# Shaping a minibinder against a Pandoraea TetR family regulator

The binder covers a mostly helical surface of a TetR family transcriptional regulator from Pandoraea. Nonpolar and aromatic side chains line the middle of this patch, with charged residues and a loop around its edges.

Target sequence: MPTPHDSCLTERHLILFAKIVRSFAGYERLIDDAAITLSKADPTCFSLLTRGNDFRARRTMLLDVLRQVDYPMDRYDRISAQLLIPYTYSMLLHDIVHSEWTRHVPSNGIQPAWIFRCAPSVLPVRDWSDTGVEDPLPRSADEYSYTLEQLETVADTLSEGRRDFAAYLLAAGLLCATP

Starting binder, 64 residues: MNPTKKDLEMLFKINKLIRELVKIMDSKDFNENASDEEKKKMRDILRRLMKFHGDFIKKFFRIR

In silico complex, binder last:
């Protein structure tokens, strides 16, 4: 195993994180397929041009392609609305991929440890929190955290949303039948 | 700015509403039985909800 266990992350947390990551990968594939179909782009060239895009860039790209081809506005709105669902949790995806996690005692959940830190290479530790405290801000019951139940809700929402989006795109003729 | 616990709960609610609204608007019953005016009204409602969501999330992501 290349990484030791986080002290607050259980096996169930890791399974739910993996489900969330996979759901985003599924959304990104659907976005790419629709954009290729709409733009009539060569799939290889499209892949090379978009390889480094995160989810937010891919979402913006598809919406831009839809506007460029004058896609019917009612269908544009429905695609855009469905993409807001994963967009909502793109911050959670970012934290899953890039952050350490700590326990949030008031909620009995977990939260990203970086949430209150500045990048050392960008900002000095010279603000109100520069009084020597380990965390830049005090933790409170009102600060956001994720319980296992909330993570399950997010994972289920993304999985169901991805399935619904795939069905919508297929019915709209935006998914190619790829062998 | 980082979202609060209340912000997260609001986002769960907004996402549920968006999913339900899109399902209604895409349903066979709605498409076959709703008038053109009702379809336009539902589309306007969806657009307002999407704008609210986008403005709400921008404050937390620095999207621009």
């Amino acid at each position: 195993m290349p990484t030791p266990h986080d002290s607050c992350l259980t096996e169930r947390h890791l399974i739910l994180f993996a489900k969330i990551v996979r759901s985003f990968a599924g959304y990104e594939r659907l976005i790419d397929d629709a954009a290729i179909t709409l733009s009539k782009a060569d799939p290889t060239c499209f892949s090379l041009l978009t390889r480094g895009n995160d989810f937010r860039a891919r979402r913006t790209m598809l919406l831009d392609v839809l506007r460029q081809v004058d896609y019917p506005m009612d269908r544009y709105d429905r695609i855009s609305a469905q993409l807001l669902i994963p967009y909502t949790y793109s911050m959670l995806l970012h934290d899953i991929v890039h952050s350490e996690w700590t326990r949030h005692v008031p909620s009995n959940g977990i939260q990203p440890a970086w949430i209150f830190r500045c990048a050392p290479s960008v900002l000095p530790v010279r603000d109100w929190s520069d009084t020597g405290v380990e965390d830049p801000l005090p933790r409170s019951a009102d600060e956001y955290s994720y319980t296992l139940e909330q993570l399950e809700t997010v994972a289920d929402t993304l999985s169901e949303g991805r399935r619904d989006f795939a069905a919508y795109l297929l019915a709209a003729g935006l998914l190619c039948a790829t062998p | 700015m980082n979202p609060t616990k209340k912000d997260l709960e609001m986002l769960f609610k907004i996402n549920k509403l968006i999913r339900e609204l899109v399902k209604i608007m895409d349903s066979k019953d709605f498409n076959e039985n709703a008038s053109d005016e009702e379809k336009k009204k539902m589309r306007d409602i969806l657009r307002r909800l999407m704008k609210f969501h986008g403005d709400f999330i921008k404050k937390f992501f620095r999207i621009r």

All structures and binding outcomes here are computational estimates, and none has been measured. Substitutions always name binder residues, and each mutant is built from and compared with the baseline, the best design so far.

## The helical face and the N-terminus

What does P3D+R19K+R47Y do? Binder P3 rests on target M91 and Y144, R19 forms salt bridges with target E160 and D164, and R47 pairs with target D77.

The mutant underperforms in silico and has no reliable docked position. Removing a positive charge and adding a negative one may suit this acidic surface poorly.

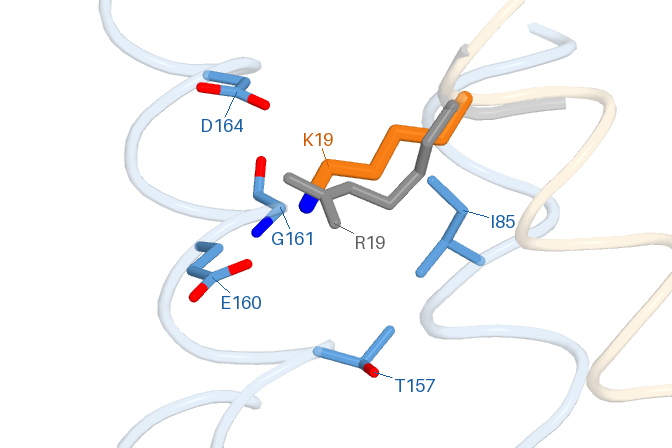
R19K overlaid on the earlier pose near target I85, E160 and D164, with the old side chain gray, the new one orange and target residues blue. Throughout, dashed lines are the polar contacts of just the one model drawn; the discussion ignores those that don't recur across predictions.

How does L8I+I18R+R43N fare, given that L8 touches target Y146, I18 meets target A81, and R43 pairs with target D77?

It comes out behind in the prediction, and its placement is uncertain. Arginine may be too large and polar for the spot beside target A81.

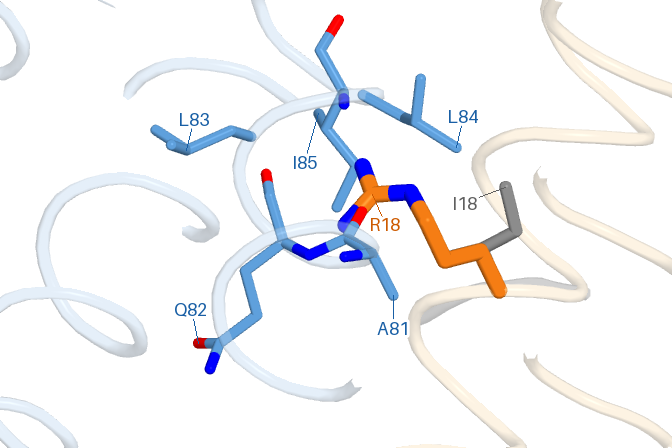
I18R overlaid on the earlier pose near target A81, Q82 and I85.

Binder L11 lies against target T88, F12 against target Y89, Q150 and V154, and F61 against target M91. What follows from L11I+F12L+F61Y?

A predicted loss follows, with no dependable pose. Even substitutions between similar residues alter shape, which could disturb close packing.

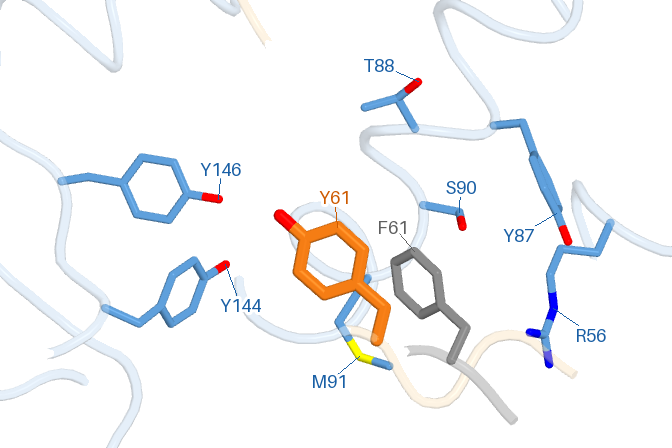
F61Y beside target Y87, M91 and Y144.

What about N2V+P3A+K23R? N2 grazes target W114, I115 and Y144, P3 contacts target M91 and Y144, and K23 pairs with target D164.

The prediction is essentially unchanged, and the baseline stays. V2 and A3 both meet target E143, while R23 has no steady partner. The new contacts may offset the lost ones.

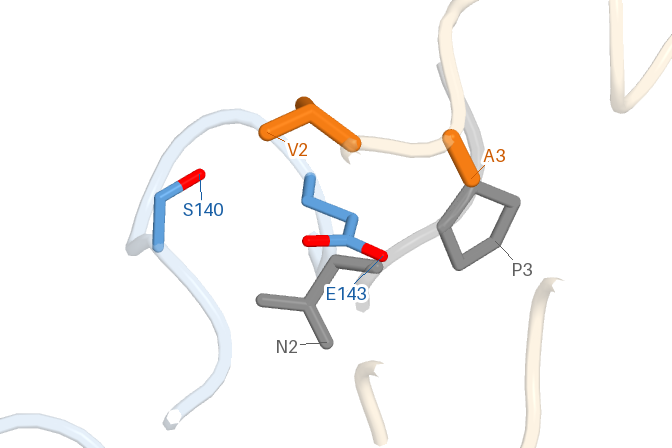
N2V+P3A near target S140 and E143, with the old binder overlaid on the new pose.

Where does P3V+V22R+R43F lead, when P3 sits on target M91 and Y144, V22 touches target Q82, and R43 bridges to target D77?

It is predicted to destabilize the complex, and no clear pose emerges. R22 might be repelled by target R78, and phenylalanine cannot keep a salt bridge.

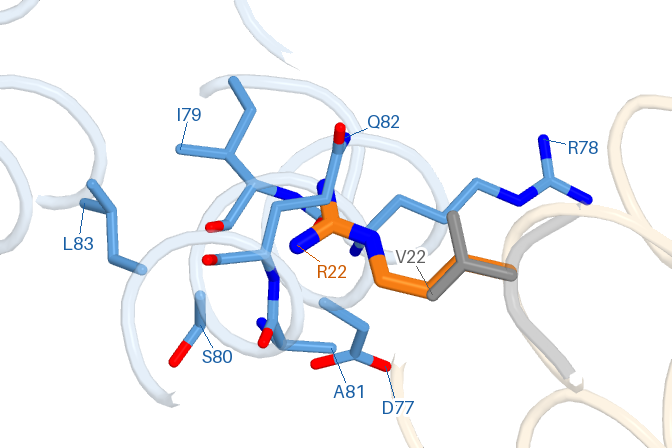
V22R overlaid on the earlier pose near target R78, A81 and Q82.

Binder K5 lies against target D142, their backbones joined by a hydrogen bond. What does K5M change?

The mutant comes out about level in silico and is not kept. M5 touches target S107 and retains the backbone bond, which probably does not depend on lysine's side chain.

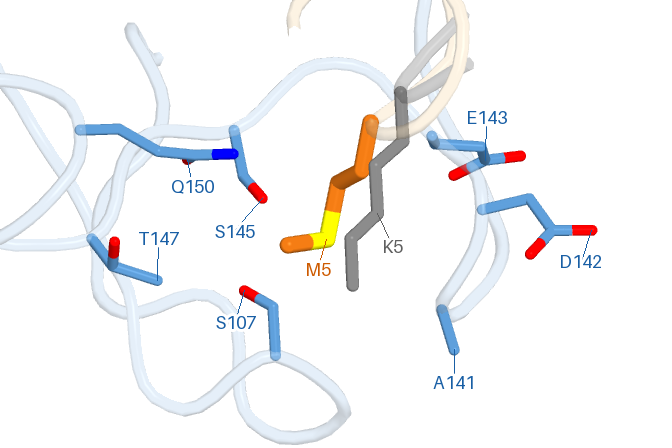
K5M near target S107, D142 and Q150.

## Around target R78 and along its helix

What happens with D26I+L46N+I57K? D26 forms a salt bridge with target R78, L46 covers target A81, and I57 leans on target Y87.

The mutant underperforms in silico and cannot be placed reliably. Losing the charge pair and putting polar groups at nonpolar contacts are both plausible causes.

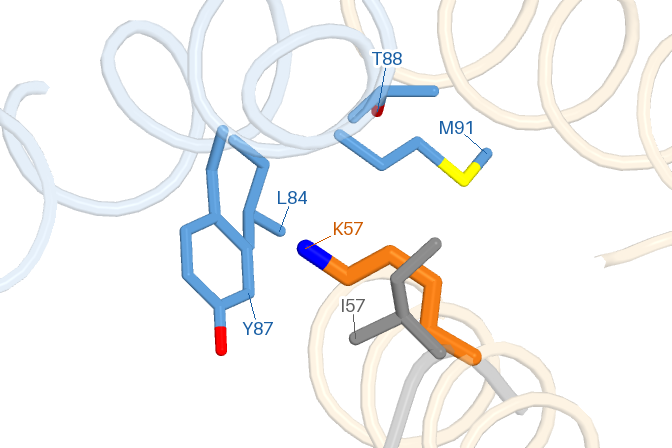
I57K overlaid on the earlier pose near target L84, Y87 and M91.

Binder N31, in the second helix, has no steady contact with the target. How does N31Q fare?

It comes out far ahead in the prediction and becomes the baseline. Q31 only brushes target R78. Elsewhere, R19 gives up its salt bridges and meets target T157, while K23 pairs with target E160. These contacts do not readily explain so large a gain.

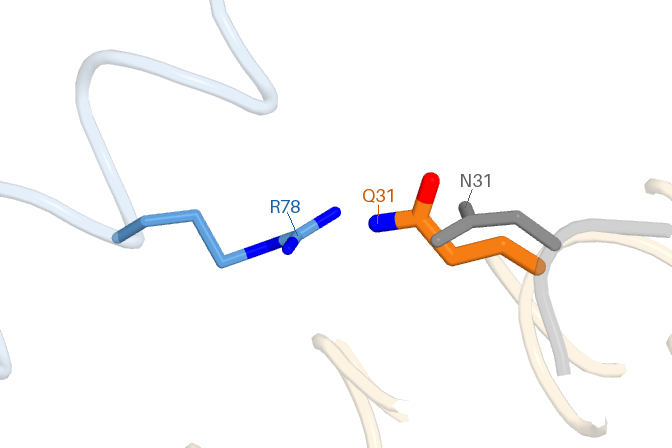
N31Q beside target R78.

What does K23E+Q31L+H53I do? K23 pairs with target E160, Q31 skims target R78, and H53 touches target L84 and hydrogen-bonds to target T88.

The result is a large predicted loss, with no trustworthy pose. E23 probably repels target E160, and isoleucine cannot replace histidine's hydrogen bond.

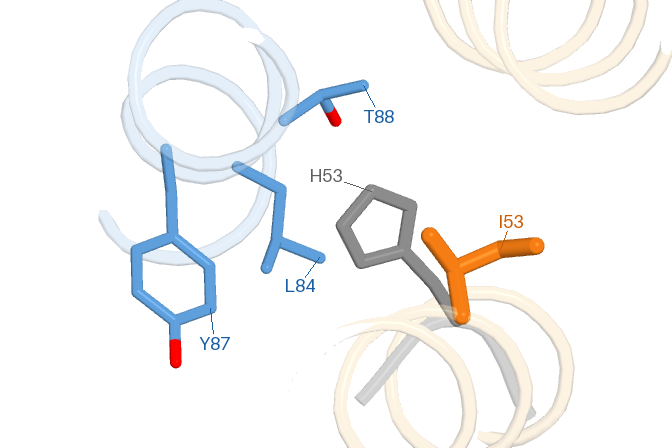
H53I near target L84, Y87 and T88.

Binder L11 meets target T88, R19 lies along target I85 and T157, and D26 pairs with target R78. What comes of L11I+R19W+D26E?

The mutant falls far behind in the prediction, its position unresolved. Rigid tryptophan may not fit where flexible arginine does, though either accompanying substitution could contribute.

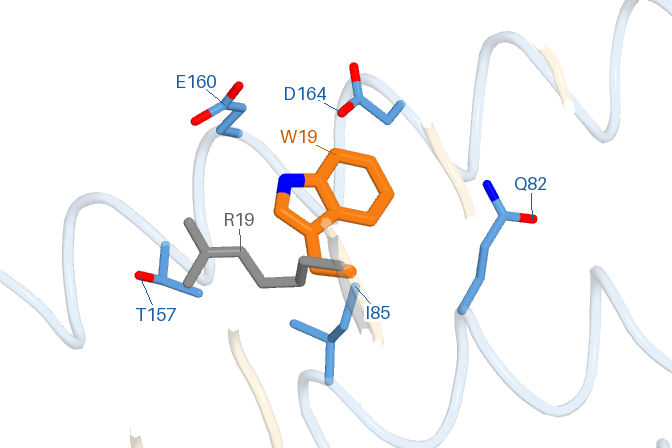
R19W overlaid on the earlier pose near target I85, T157 and E160.

How does V22L+I57Y+I63G compare? V22 only just reaches target A81 and Q82, I57 rests on target Y87 and T88, and I63 has no lasting contact.

It outperforms the baseline in silico, and all three substitutions carry forward. L22 nestles against target R78, A81 and Q82, Y57 keeps its predecessor's partners, and G63 stays free. Leucine's longer reach may fill a gap, but its effect is not isolated.

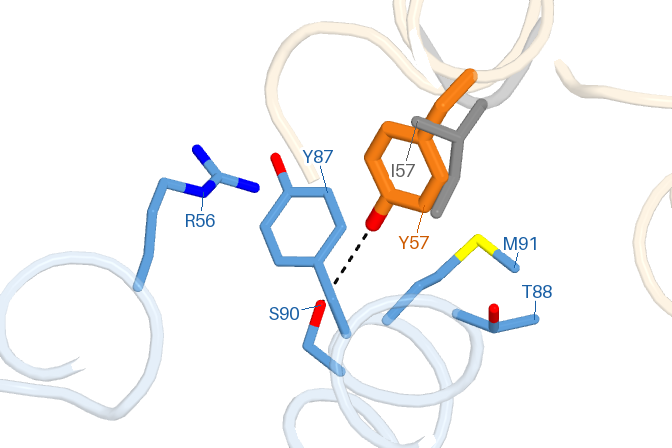
I57Y near target R56, Y87 and T88.

## The target's Y144 loop and neighboring helices

Binder N2 touches target I115, P3 touches target Y144, and F61 touches target M91. What follows from N2S+P3E+F61W?

It is predicted to destabilize the complex. S2 hydrogen-bonds to target E143 and W61 spreads over target M91, L137 and Y144, but E3 has no steady partner. The binder shifts, parting K5 from target D142 and L8 from target Y144, which may outweigh the additions.

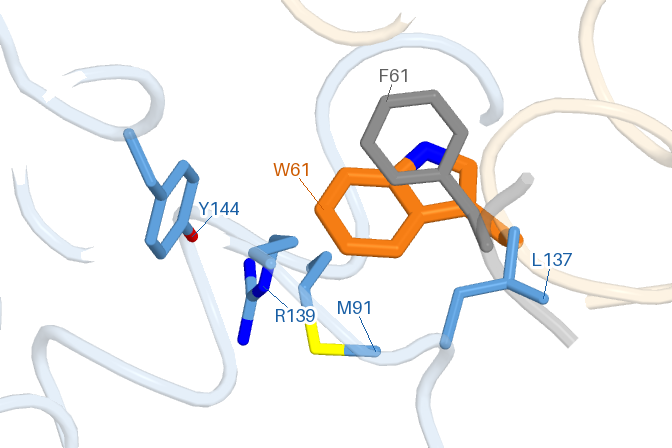
F61W among target M91, L137 and Y144.

What about K5Q+R43M+F60Y? K5 hydrogen-bonds to target Q150 and the backbone of target D142, R43 now simply rests on target D74, and F60 has no steady contact.

This is a predicted gain, and the mutant becomes the baseline. Q5 meets target Y144 and hydrogen-bonds to the backbone of target S145, M43 lies against target D74 and R78, and Y60 stays free. Binder N15 gains a hydrogen bond to target Y89, and R19 and R47 gain salt bridges to target E160 and D74, respectively. The benefit may be spread across the interface.

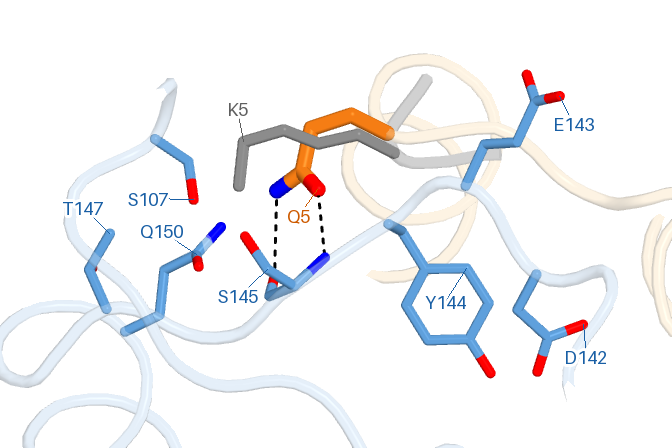
K5Q near target D142, Y144 and S145.

Binder E9 grazes target Q150, N15 hydrogen-bonds to target T88 and Y89, and K23 pairs with target E160. What does E9Y+N15H+K23R do?

It underperforms by a wide margin in silico. Y9 finds no partner, H15 keeps the bond to target Y89 but not T88, and R23 switches to target D164. Binder P3, Q5 and L8 all leave target Y144. The larger histidine may unsettle the central fit.

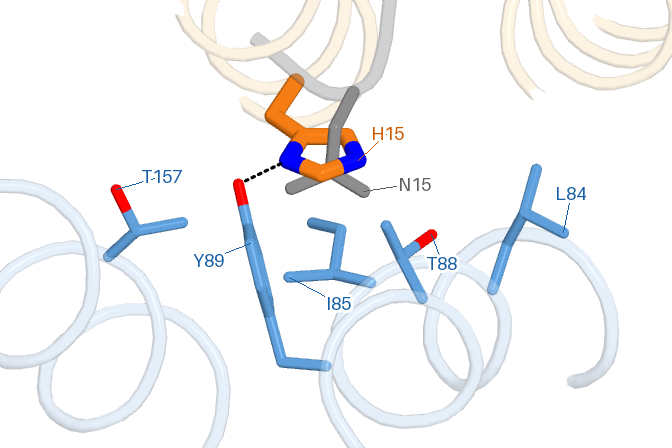
N15H among target I85, T88 and Y89.

How does R19K+D26H+R47K fare, when R19 pairs with target E160, D26 with target R78, and R47 with target D74 and D77?

It is predicted to destabilize the complex greatly, leaving no convincing pose. Histidine lacks the negative charge that suits target R78, and lysine may not reproduce arginine's reach.

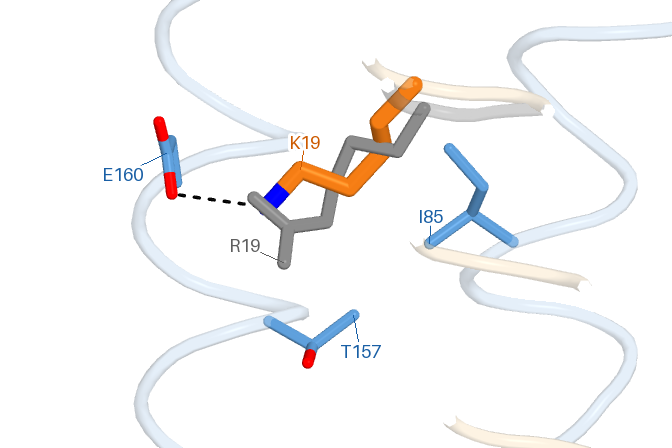
R19K near target I85, T157 and E160.

What comes of N2D+F12L+Y57F? N2 has no steady partner, F12 covers target T88, Y89 and V154, and Y57 touches target Y87 and hydrogen-bonds to target R56.

The predicted loss is large. D2 makes only glancing contacts, L12 meets target Y89, Q150 and T153, and F57 stays on target Y87 without the hydrogen bond. The binder shifts and its N-terminal stretch loses target Y144. Both the ring at 12 and the hydroxyl at 57 may help position it.

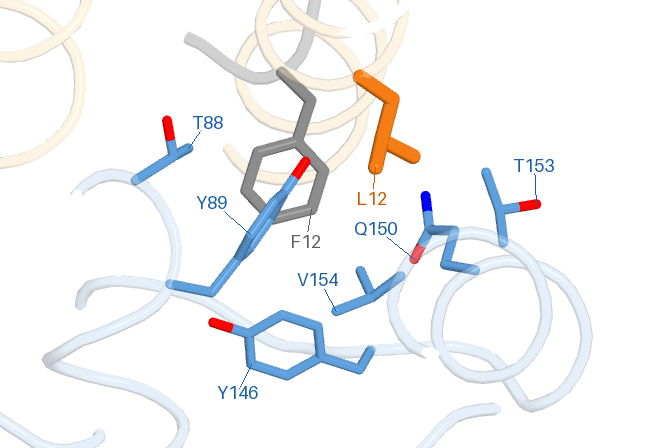
F12L among target Y89, Q150, T153 and V154.

Binder P3 and L8 flank target Y144, L8 also meets target Y146, and R19 contacts target I85, T157 and E160. What does P3G+L8M+R19K do?

It comes out behind in the prediction. K19 preserves arginine's contacts, but G3, Q5 and M8 all lack contact with target Y144, and K23 loses its salt bridge. A looser hold on the target loop is a possible cause.

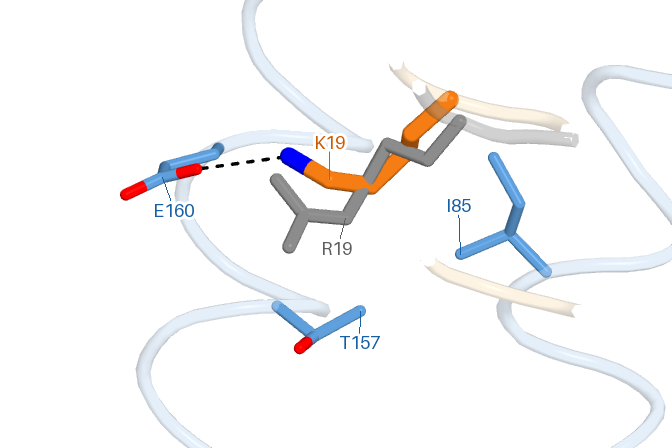
R19K beside target I85, T157 and E160.

## The whole interface

The best design carries K5Q+V22L+N31Q+R43M+I57Y+F60Y+I63G. It comes out far ahead of the start in the prediction, with a confidently modelled interface.

Its sequence: MNPTQKDLEMLFKINKLIRELLKIMDSKDFQENASDEEKKKMMDILRRLMKFHGDFYKKYFRGR

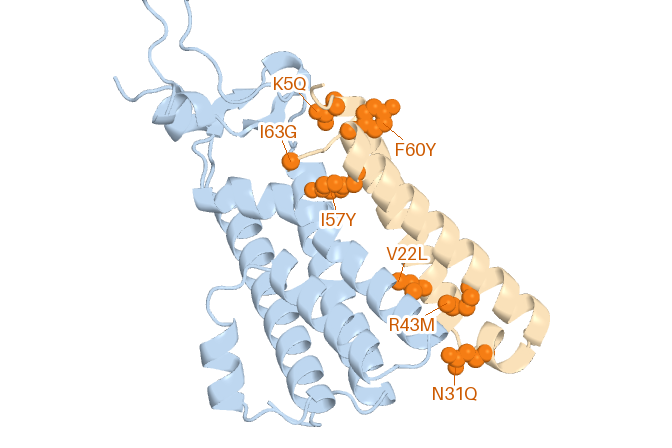
The final complex, with the target pale blue, the binder pale orange and side chains that differ from the start as orange spheres.

The predictions favor a nonpolar center: binder L11 and F12 around target T88 and Y89, and L22, L46 and M50 around target A81. Binder N15 and H53 add hydrogen bonds to target T88, and Y57 offers a ring to target Y87 and a hydrogen bond to target R56. Binder P3, Q5, L8 and F61 gather around target Y144.

At the rim, they favor complementary charges: binder R19 and K23 for target E160, R47 for target D74 and D77, and D26 for target R78, with uncharged M43 alongside. Glutamine at 31 is the only individually isolated gain, and its mechanism is unclear.

The predictions disfavor mutants that put charges on nonpolar contacts, strip the charge from positions 19, 26 or 47, reverse it at 23, shrink F12 or pull away from target Y144. Those substitutions come in groups, so the share of each remains an inference.